Designing an antibody against very short patch repair endonuclease

The surface this antibody covers on bacterial very short patch repair endonuclease is mostly helical, with adjoining loops and a little strand, and it mixes hydrophobic and charged side chains. Every structure and outcome here comes from computation rather than experiment.

Target: MDKFSTTKRSEIMAQIRAKDTKPEKIVRSLLHKMGFRFRIHRSDLPGTPDIVLPRHKTIIFVHGCFWHFHEGCKEAILPKTNTEYWREKLYKNIKRDQINNQELEKIGWNVLEIWECEIQDLRILSTKIKENIKI

Starting antibody variable domains: VH: EVQLVESGGGLVQPGGSLRLSCAASGFTLEVYFIHWVRQAPGKGLEWVARIYPHRGDIRYADSVKGRFTISADTSKNTAYLQMNSLRAEDTAVYYCSRLNKGRTRPQRVWGQGTLVTVSS VL: DIQMTQSPSSLSASVGDRVTITCRASQDIFLRLAWYQQKPGKAPKLLIYSMLLLPSGVPSRFSGSRSGTDFTLTISSLQPEDFATYYCQQFRRGTSTFGQGTKVEIK

Numbering runs sequentially along each chain, without a standard antibody scheme. Antibody residues are marked heavy or light, and the rest belong to the target. Each design is compared with the parent sequence, the best found so far.

1. Problem: Is heavy Val31→Leu/Phe33→Leu/Gly102→Lys a downgrade from the starting sequence? Solution: No, it is a predicted upgrade and becomes the parent sequence. In CDR-H1, heavy Val31 packs only against Ile124, while the longer leucine also reaches Thr127 and Lys128. The other mutated residues merely graze the target, so fuller coverage of this helix is the likeliest explanation.

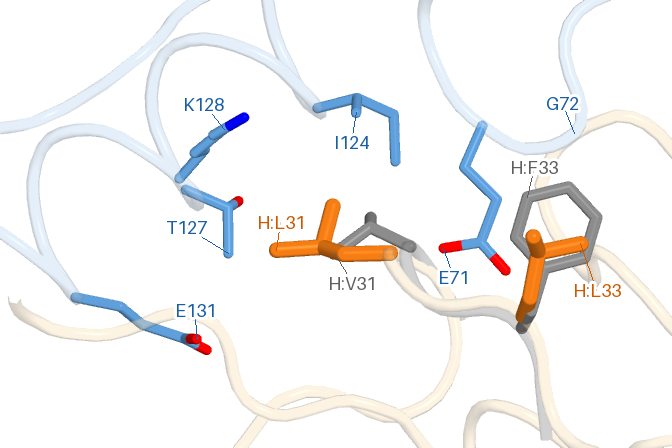
Heavy Val31→Leu/Phe33→Leu near Glu71, Ile124, Thr127 and Lys128, with old side chains gray, new ones orange and target residues blue. Only one of the repeated predictions is pictured each time, with dashes for its possible hydrogen bonds; the description keeps to bonds found in a majority of the models.

2. Problem: Is complex formation favoured or disfavoured by heavy Thr104→Lys with light Phe30→Tyr/Leu53→Met? Solution: Disfavoured, the prediction says. In CDR-L1, light Phe30 nestles among Phe69, Leu78, Arg87, Leu90, Tyr91 and Ile94. Tyrosine loses Leu90, Tyr91 and Ile94, perhaps because its hydroxyl suits this greasy patch poorly. Heavy Lys104 also gives up threonine's packing against Asn101 and Gln102.

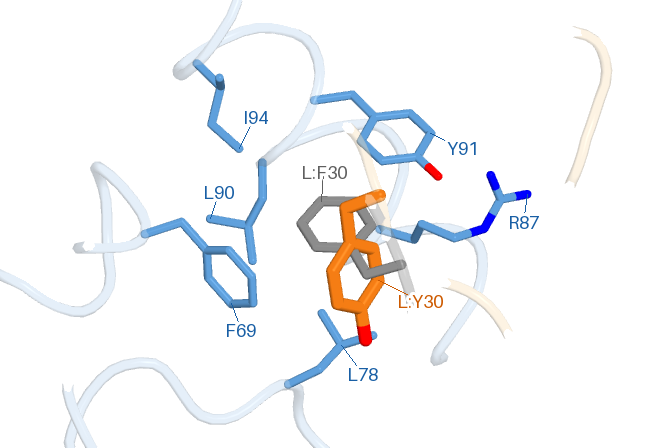
Light Phe30→Tyr beside Phe69, Leu78, Leu90 and Ile94.

3. Problem: Does heavy Phe27→Lys/Arg108→His with light Arg93→Trp improve binding? Solution: No, predicted binding worsens. Heavy Lys27 gains a hydrogen bond to the Glu131 backbone, and light Trp93 finds Ile77. However, heavy Thr28 loses a hydrogen bond to Glu131 and light Arg32 loses one to the His70 backbone, which may outweigh the gains.

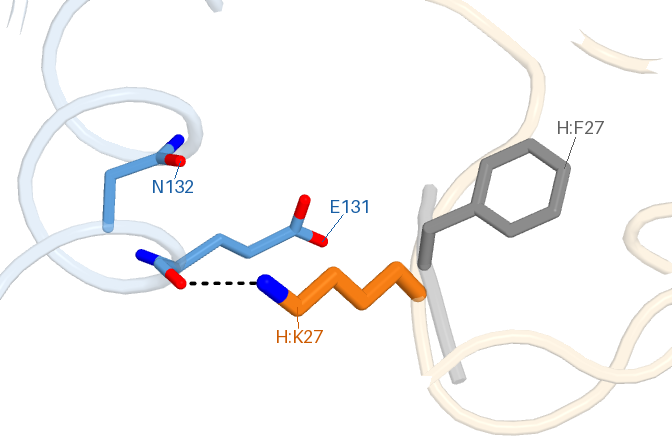
Heavy Phe27→Lys beside Glu131 and Asn132.

4. Problem: Should heavy Arg50→Ile with light Asp28→Ser/Phe30→Leu count as a downgrade? Solution: Yes, a large predicted one. Light Ser28 trades a salt bridge with Arg87 for a hydrogen bond, and light Leu30 misses Leu78, Leu90 and Tyr91. Heavy Arg50 has little contact to lose, so suspicion falls on the missing charge and ring in CDR-L1.

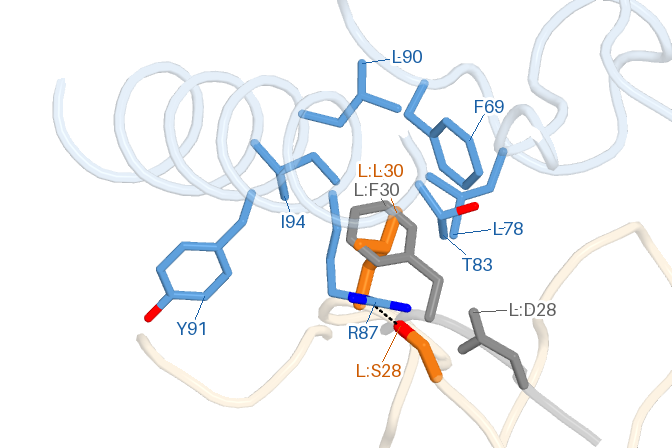
Light Asp28→Ser/Phe30→Leu beside Phe69, Arg87 and Tyr91.

5. Problem: Does heavy Tyr32→Ala with light Phe30→Val/Leu52→Val favour or disfavour the complex? Solution: The complex is predicted to be disfavoured. Light Val30 retains only Phe69 and Leu78, apparently too short to span the patch, and heavy Ala32 loses a faint touch on Glu131 and Asn132. Light Val52 adds packing against Tyr91 and Lys95, seemingly too little to compensate.

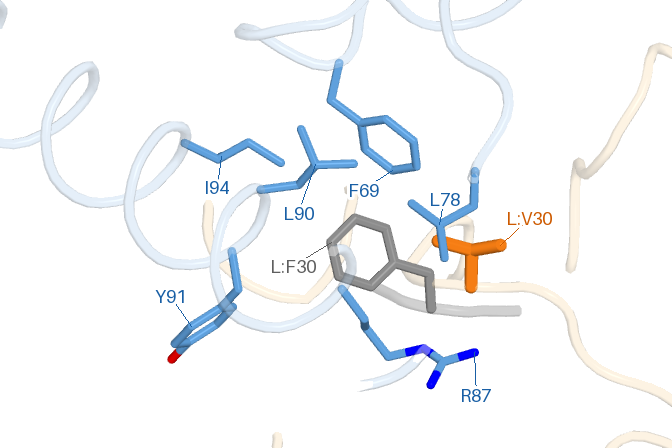
Light Phe30→Val beside Phe69, Leu78, Leu90 and Tyr91.

6. Problem: Is binding improved by heavy Phe27→Tyr/Leu31→Val with light Asp28→Ser? Solution: No, it is expected to weaken. Returning to heavy Val31 drops Lys128, and light Ser28 forfeits the Arg87 salt bridge with no replacement. Either loss could matter, whereas heavy 27 only brushes Glu131 with either ring.

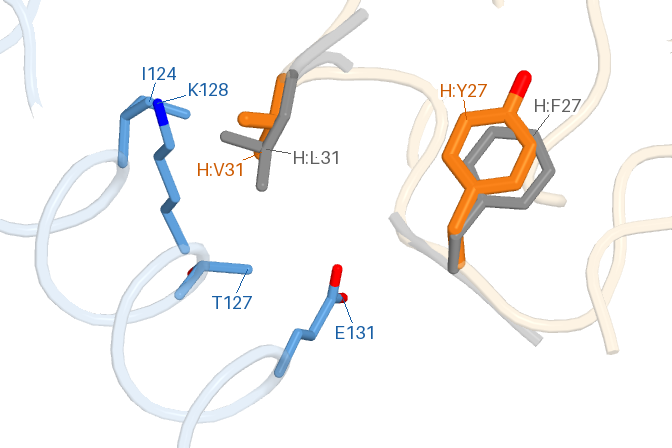
Heavy Phe27→Tyr/Leu31→Val beside Ile124, Thr127, Lys128 and Glu131.

7. Problem: Is heavy Arg55→Asp with light Tyr49→Leu/Leu53→Met a step down from the parent sequence? Solution: Yes, a steep one in the prediction. Heavy Asp55 in CDR-H2 cannot donate arginine's hydrogen bond to the Cys117 backbone. In the framework, light Leu49 loses tyrosine's hydrogen bond and packing with Glu71. These losses probably outweigh the packing light Met53 gains against Gln98.

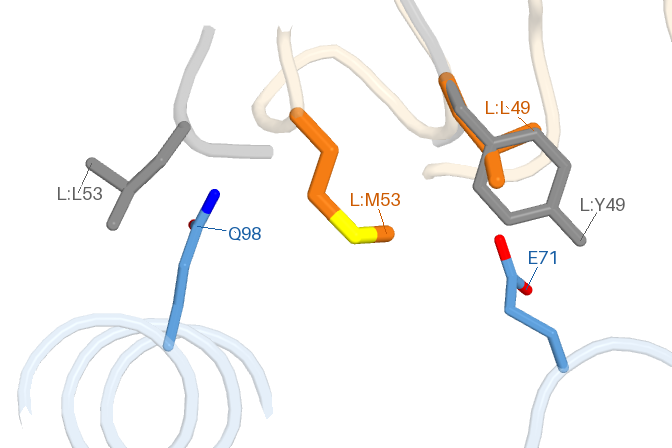
Light Tyr49→Leu/Leu53→Met near Glu71 and Gln98, with the old antibody overlaid on the new pose.

8. Problem: Is complex formation helped or hindered by heavy Leu31→Tyr with light Phe30→Leu/Arg93→Phe? Solution: Strongly hindered, as modelled. Heavy Tyr31 loses Lys128, light Leu30 loses Leu90, Tyr91 and Ile94, and light 93 stays out of contact. The antibody also shifts, and the salt bridge from heavy Glu30 to Arg123 breaks. Poorer fit at both hydrophobic sites may be responsible.

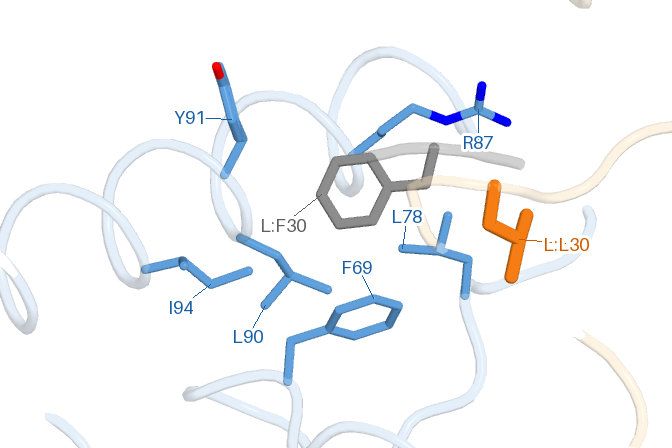
Light Phe30→Leu beside Phe69, Leu78, Arg87 and Ile94.

9. Problem: Does heavy Leu99→Arg/Arg103→Lys with light Met51→Tyr improve binding? Solution: No, computed binding is far worse. Heavy Arg99 gains a salt bridge with Glu71, heavy Lys103 packs against Glu105, and light Tyr51 against Tyr91. Meanwhile, the hydrogen bonds from light Tyr49 to Glu71 and light Arg32 to His70 disappear. The contacts do not readily explain so large a drop.

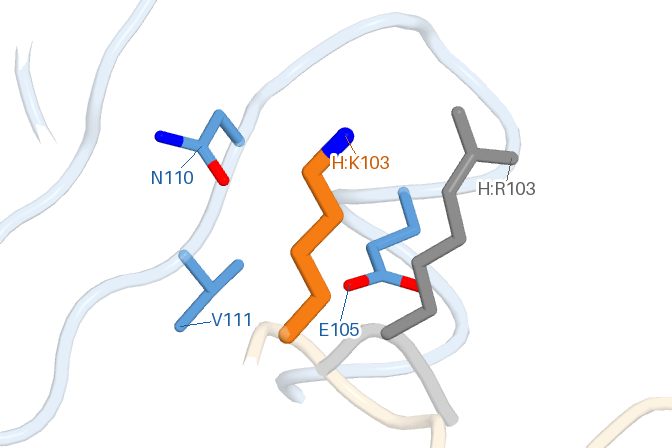
Heavy Arg103→Lys beside Glu105, Asn110 and Val111.

10. Problem: Should heavy Phe27→Thr/Thr104→Asn with light Arg93→Leu be considered a downgrade? Solution: No, the prediction is essentially a lateral move, and the parent sequence stays. Heavy Thr27 hydrogen-bonds to Glu131, heavy Asn104 bonds to Asn101 and Glu105, and light Leu93 makes no lasting contact. Exposed hydrogen bonds may gain little because they replace bonds to water.

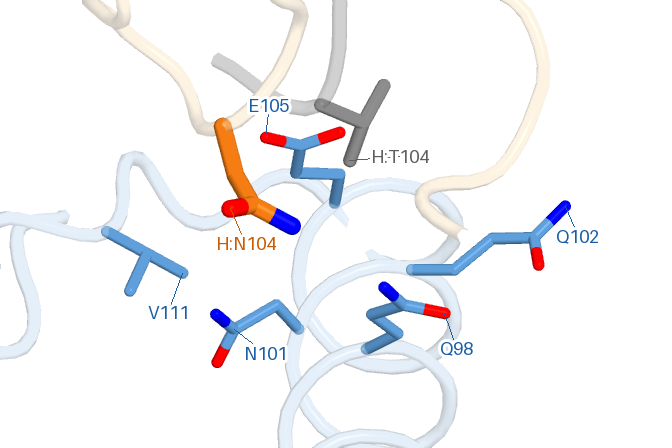
Heavy Thr104→Asn near Asn101, Gln102 and Glu105, with the old antibody overlaid on the new pose.

11. Problem: Is the complex favoured or disfavoured by heavy Leu31→Arg/Tyr32→Gly with light Arg92→Lys? Solution: Disfavoured, by prediction. Heavy Arg31 forms a salt bridge with Glu131 but loses Thr127 and brings positive charge close to Lys128, a plausible penalty. Heavy Gly32 loses tyrosine's faint contacts and may loosen the loop. Light 92 stays clear of the target.

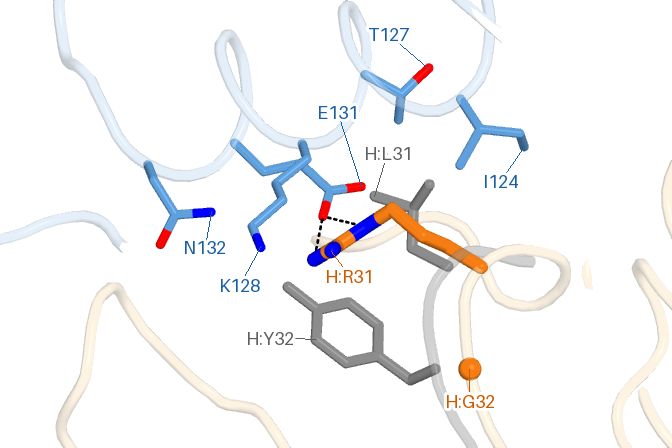
Heavy Leu31→Arg/Tyr32→Gly beside Ile124, Lys128 and Glu131.

12. Problem: Does heavy Arg103→Tyr/Thr104→Pro with light Arg32→Asn strengthen binding? Solution: No, the predicted effect is roughly neutral, so the parent sequence stands. In CDR-H3, heavy Tyr103 adds packing against Gln98, Asn101 and Glu113, while heavy Pro104 keeps only Gln102. Light Asn32 surrenders arginine's packing and its hydrogen bonds to the Phe69 and His70 backbone. Gains and losses may cancel.

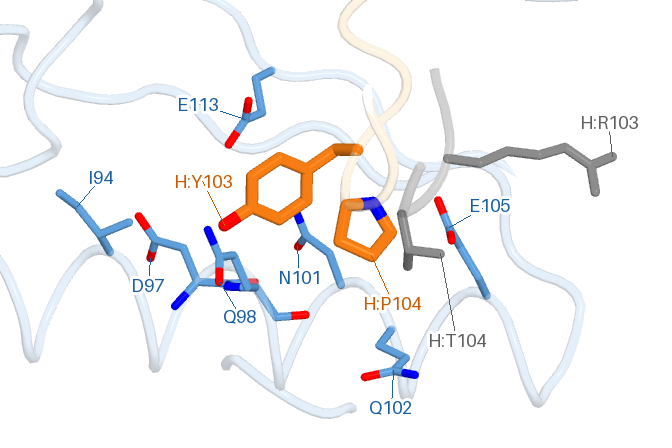
Heavy Arg103→Tyr/Thr104→Pro near Gln98, Asn101 and Glu113, with the old antibody overlaid on the new pose.

13. Problem: Is heavy Thr104→Ala with light Leu31→Ile/Ser50→Thr a downgrade? Solution: No, it is a predicted upgrade and the new parent sequence. Heavy Ala104 keeps Asn101 and swaps Gln102 for Glu105, which it hydrogen-bonds through its backbone. Light Ile31 extends from Tyr91 to Phe69 and Ile94, suggesting that its branched shape fits the hydrophobic patch well. Light Thr50 gains a hydrogen bond to Gln98, and heavy Tyr32 one to Glu131. Any of these could contribute.

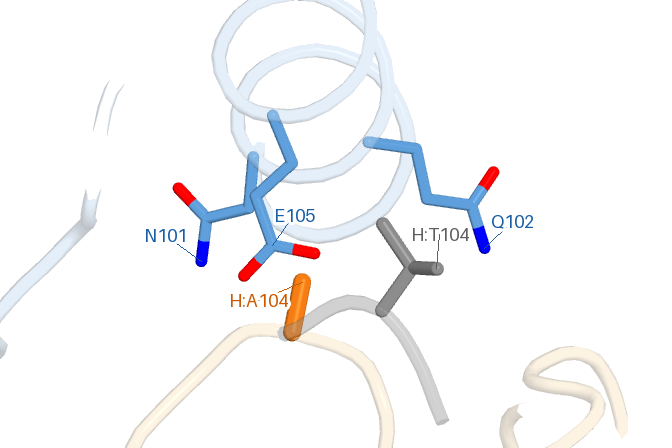
Heavy Thr104→Ala beside Asn101, Gln102 and Glu105.

14. Problem: Is complex formation favoured or disfavoured by heavy Leu99→Val with light Tyr49→Arg/Leu53→Phe? Solution: Neither, it is predicted to be about unchanged, and the parent sequence remains. Light Arg49 replaces tyrosine's hydrogen bond to Glu71 with a salt bridge, apparently a workable exchange. Light Phe53 adds Ile94 to its Gln98 contact, but light Ile31 loses Phe69 and heavy Val99 slips out of reach of Glu71.

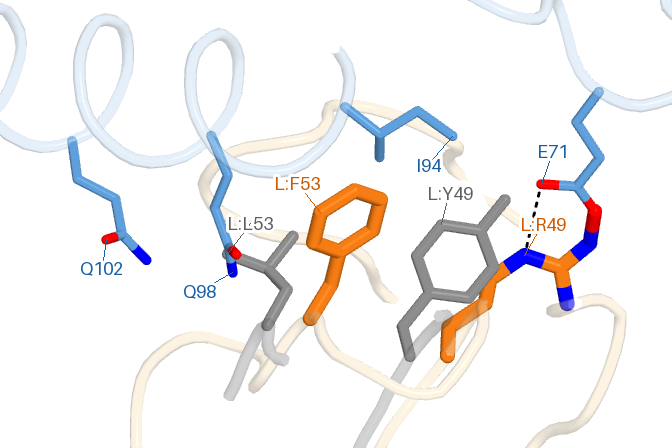
Light Tyr49→Arg/Leu53→Phe beside Glu71, Ile94 and Gln98.

15. Problem: Does heavy Thr28→Val/Tyr32→Leu with light Ile31→Leu improve binding? Solution: No, modelled binding gets worse. Both heavy mutations remove a hydroxyl, and their hydrogen bonds to Glu131 vanish. Light Leu31 retreats to Tyr91 alone, losing Phe69 and Ile94. Heavy Arg103 picks up a salt bridge with Asp97, which appears insufficient to offset these losses.

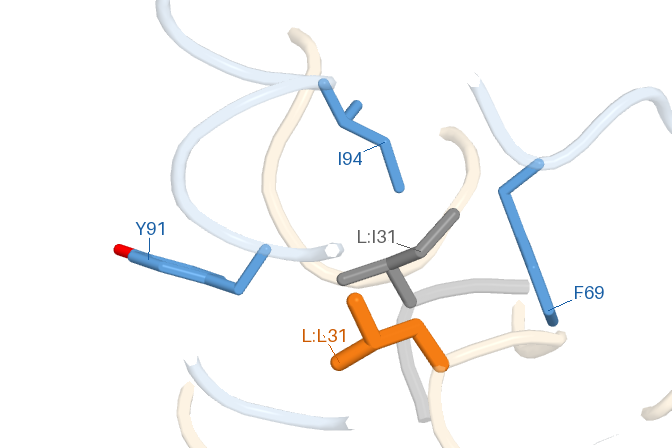
Light Ile31→Leu beside Phe69, Tyr91 and Ile94.

16. Problem: Should heavy Lys102→Ser with light Asp28→Glu/Thr95→Val be considered a downgrade? Solution: No, it is a predicted upgrade and replaces the parent sequence. Light Glu28 preserves the Arg87 salt bridge, heavy Ser102 trades packing against Asn132 for a glancing contact with Glu113, and light Val95 makes no steady contact. The benefit may be indirect: the antibody shifts, heavy Lys101 forms a salt bridge with Glu71, and heavy His54 packs against Asp121, though light Ile31 loses Ile94.

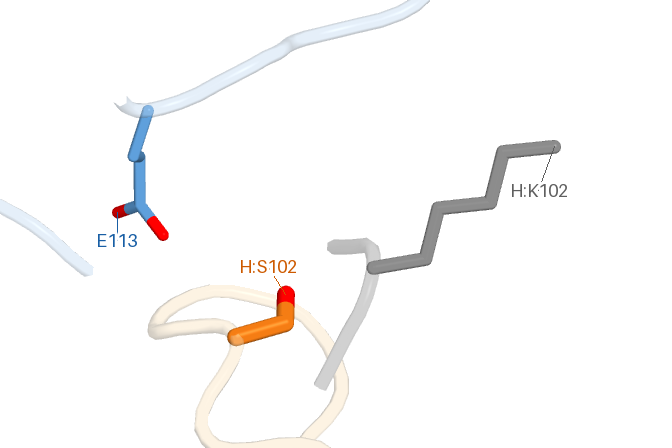
Heavy Lys102→Ser near Glu113, with the old antibody overlaid on the new pose.

Design 16 is the best overall, with a confidently modelled interface and far better predicted binding than the start. It carries heavy Val31→Leu/Phe33→Leu/Gly102→Ser/Thr104→Ala and light Asp28→Glu/Leu31→Ile/Ser50→Thr/Thr95→Val.

Final sequence: VH: EVQLVESGGGLVQPGGSLRLSCAASGFTLELYLIHWVRQAPGKGLEWVARIYPHRGDIRYADSVKGRFTISADTSKNTAYLQMNSLRAEDTAVYYCSRLNKSRARPQRVWGQGTLVTVSS VL: DIQMTQSPSSLSASVGDRVTITCRASQEIFIRLAWYQQKPGKAPKLLIYTMLLLPSGVPSRFSGSRSGTDFTLTISSLQPEDFATYYCQQFRRGVSTFGQGTKVEIK

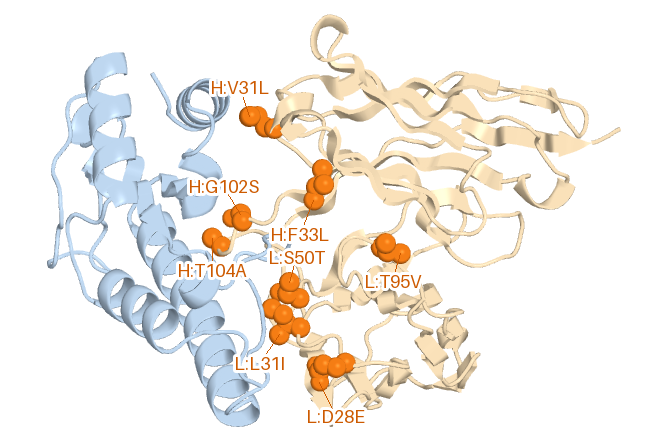
The final complex, with the target pale blue, the antibody pale orange and side chains that differ from the start as orange spheres.

So what does this target want? The mutations come in groups, so each preference is an inference. The predictions favour hydrophobic side chains of the right shape at two sites: light Phe30 and light Ile31 on the patch around Phe69 and Tyr91, and heavy Leu31 across Ile124, Thr127 and Lys128.

Around these, they favour an acid at light 28 for Arg87, a hydroxyl at heavy 28 for Glu131, and a hydrogen-bond donor at light 49 near Glu71. Alanine suffices at heavy 104. The final model also pairs heavy Glu30 with Arg123, heavy Arg55 with the Cys117 backbone, heavy Lys101 and light Arg32 with Glu71, heavy Arg103 with Asp97, and heavy Arg105 with Glu105.

The predictions argue against shrinking light Phe30 or giving it a hydroxyl, neutralising light 28, removing the heavy Tyr32 ring, or placing valine, tyrosine or arginine at heavy 31. Extra polar contacts alone offer no reliable predicted gain, especially when existing ones are lost.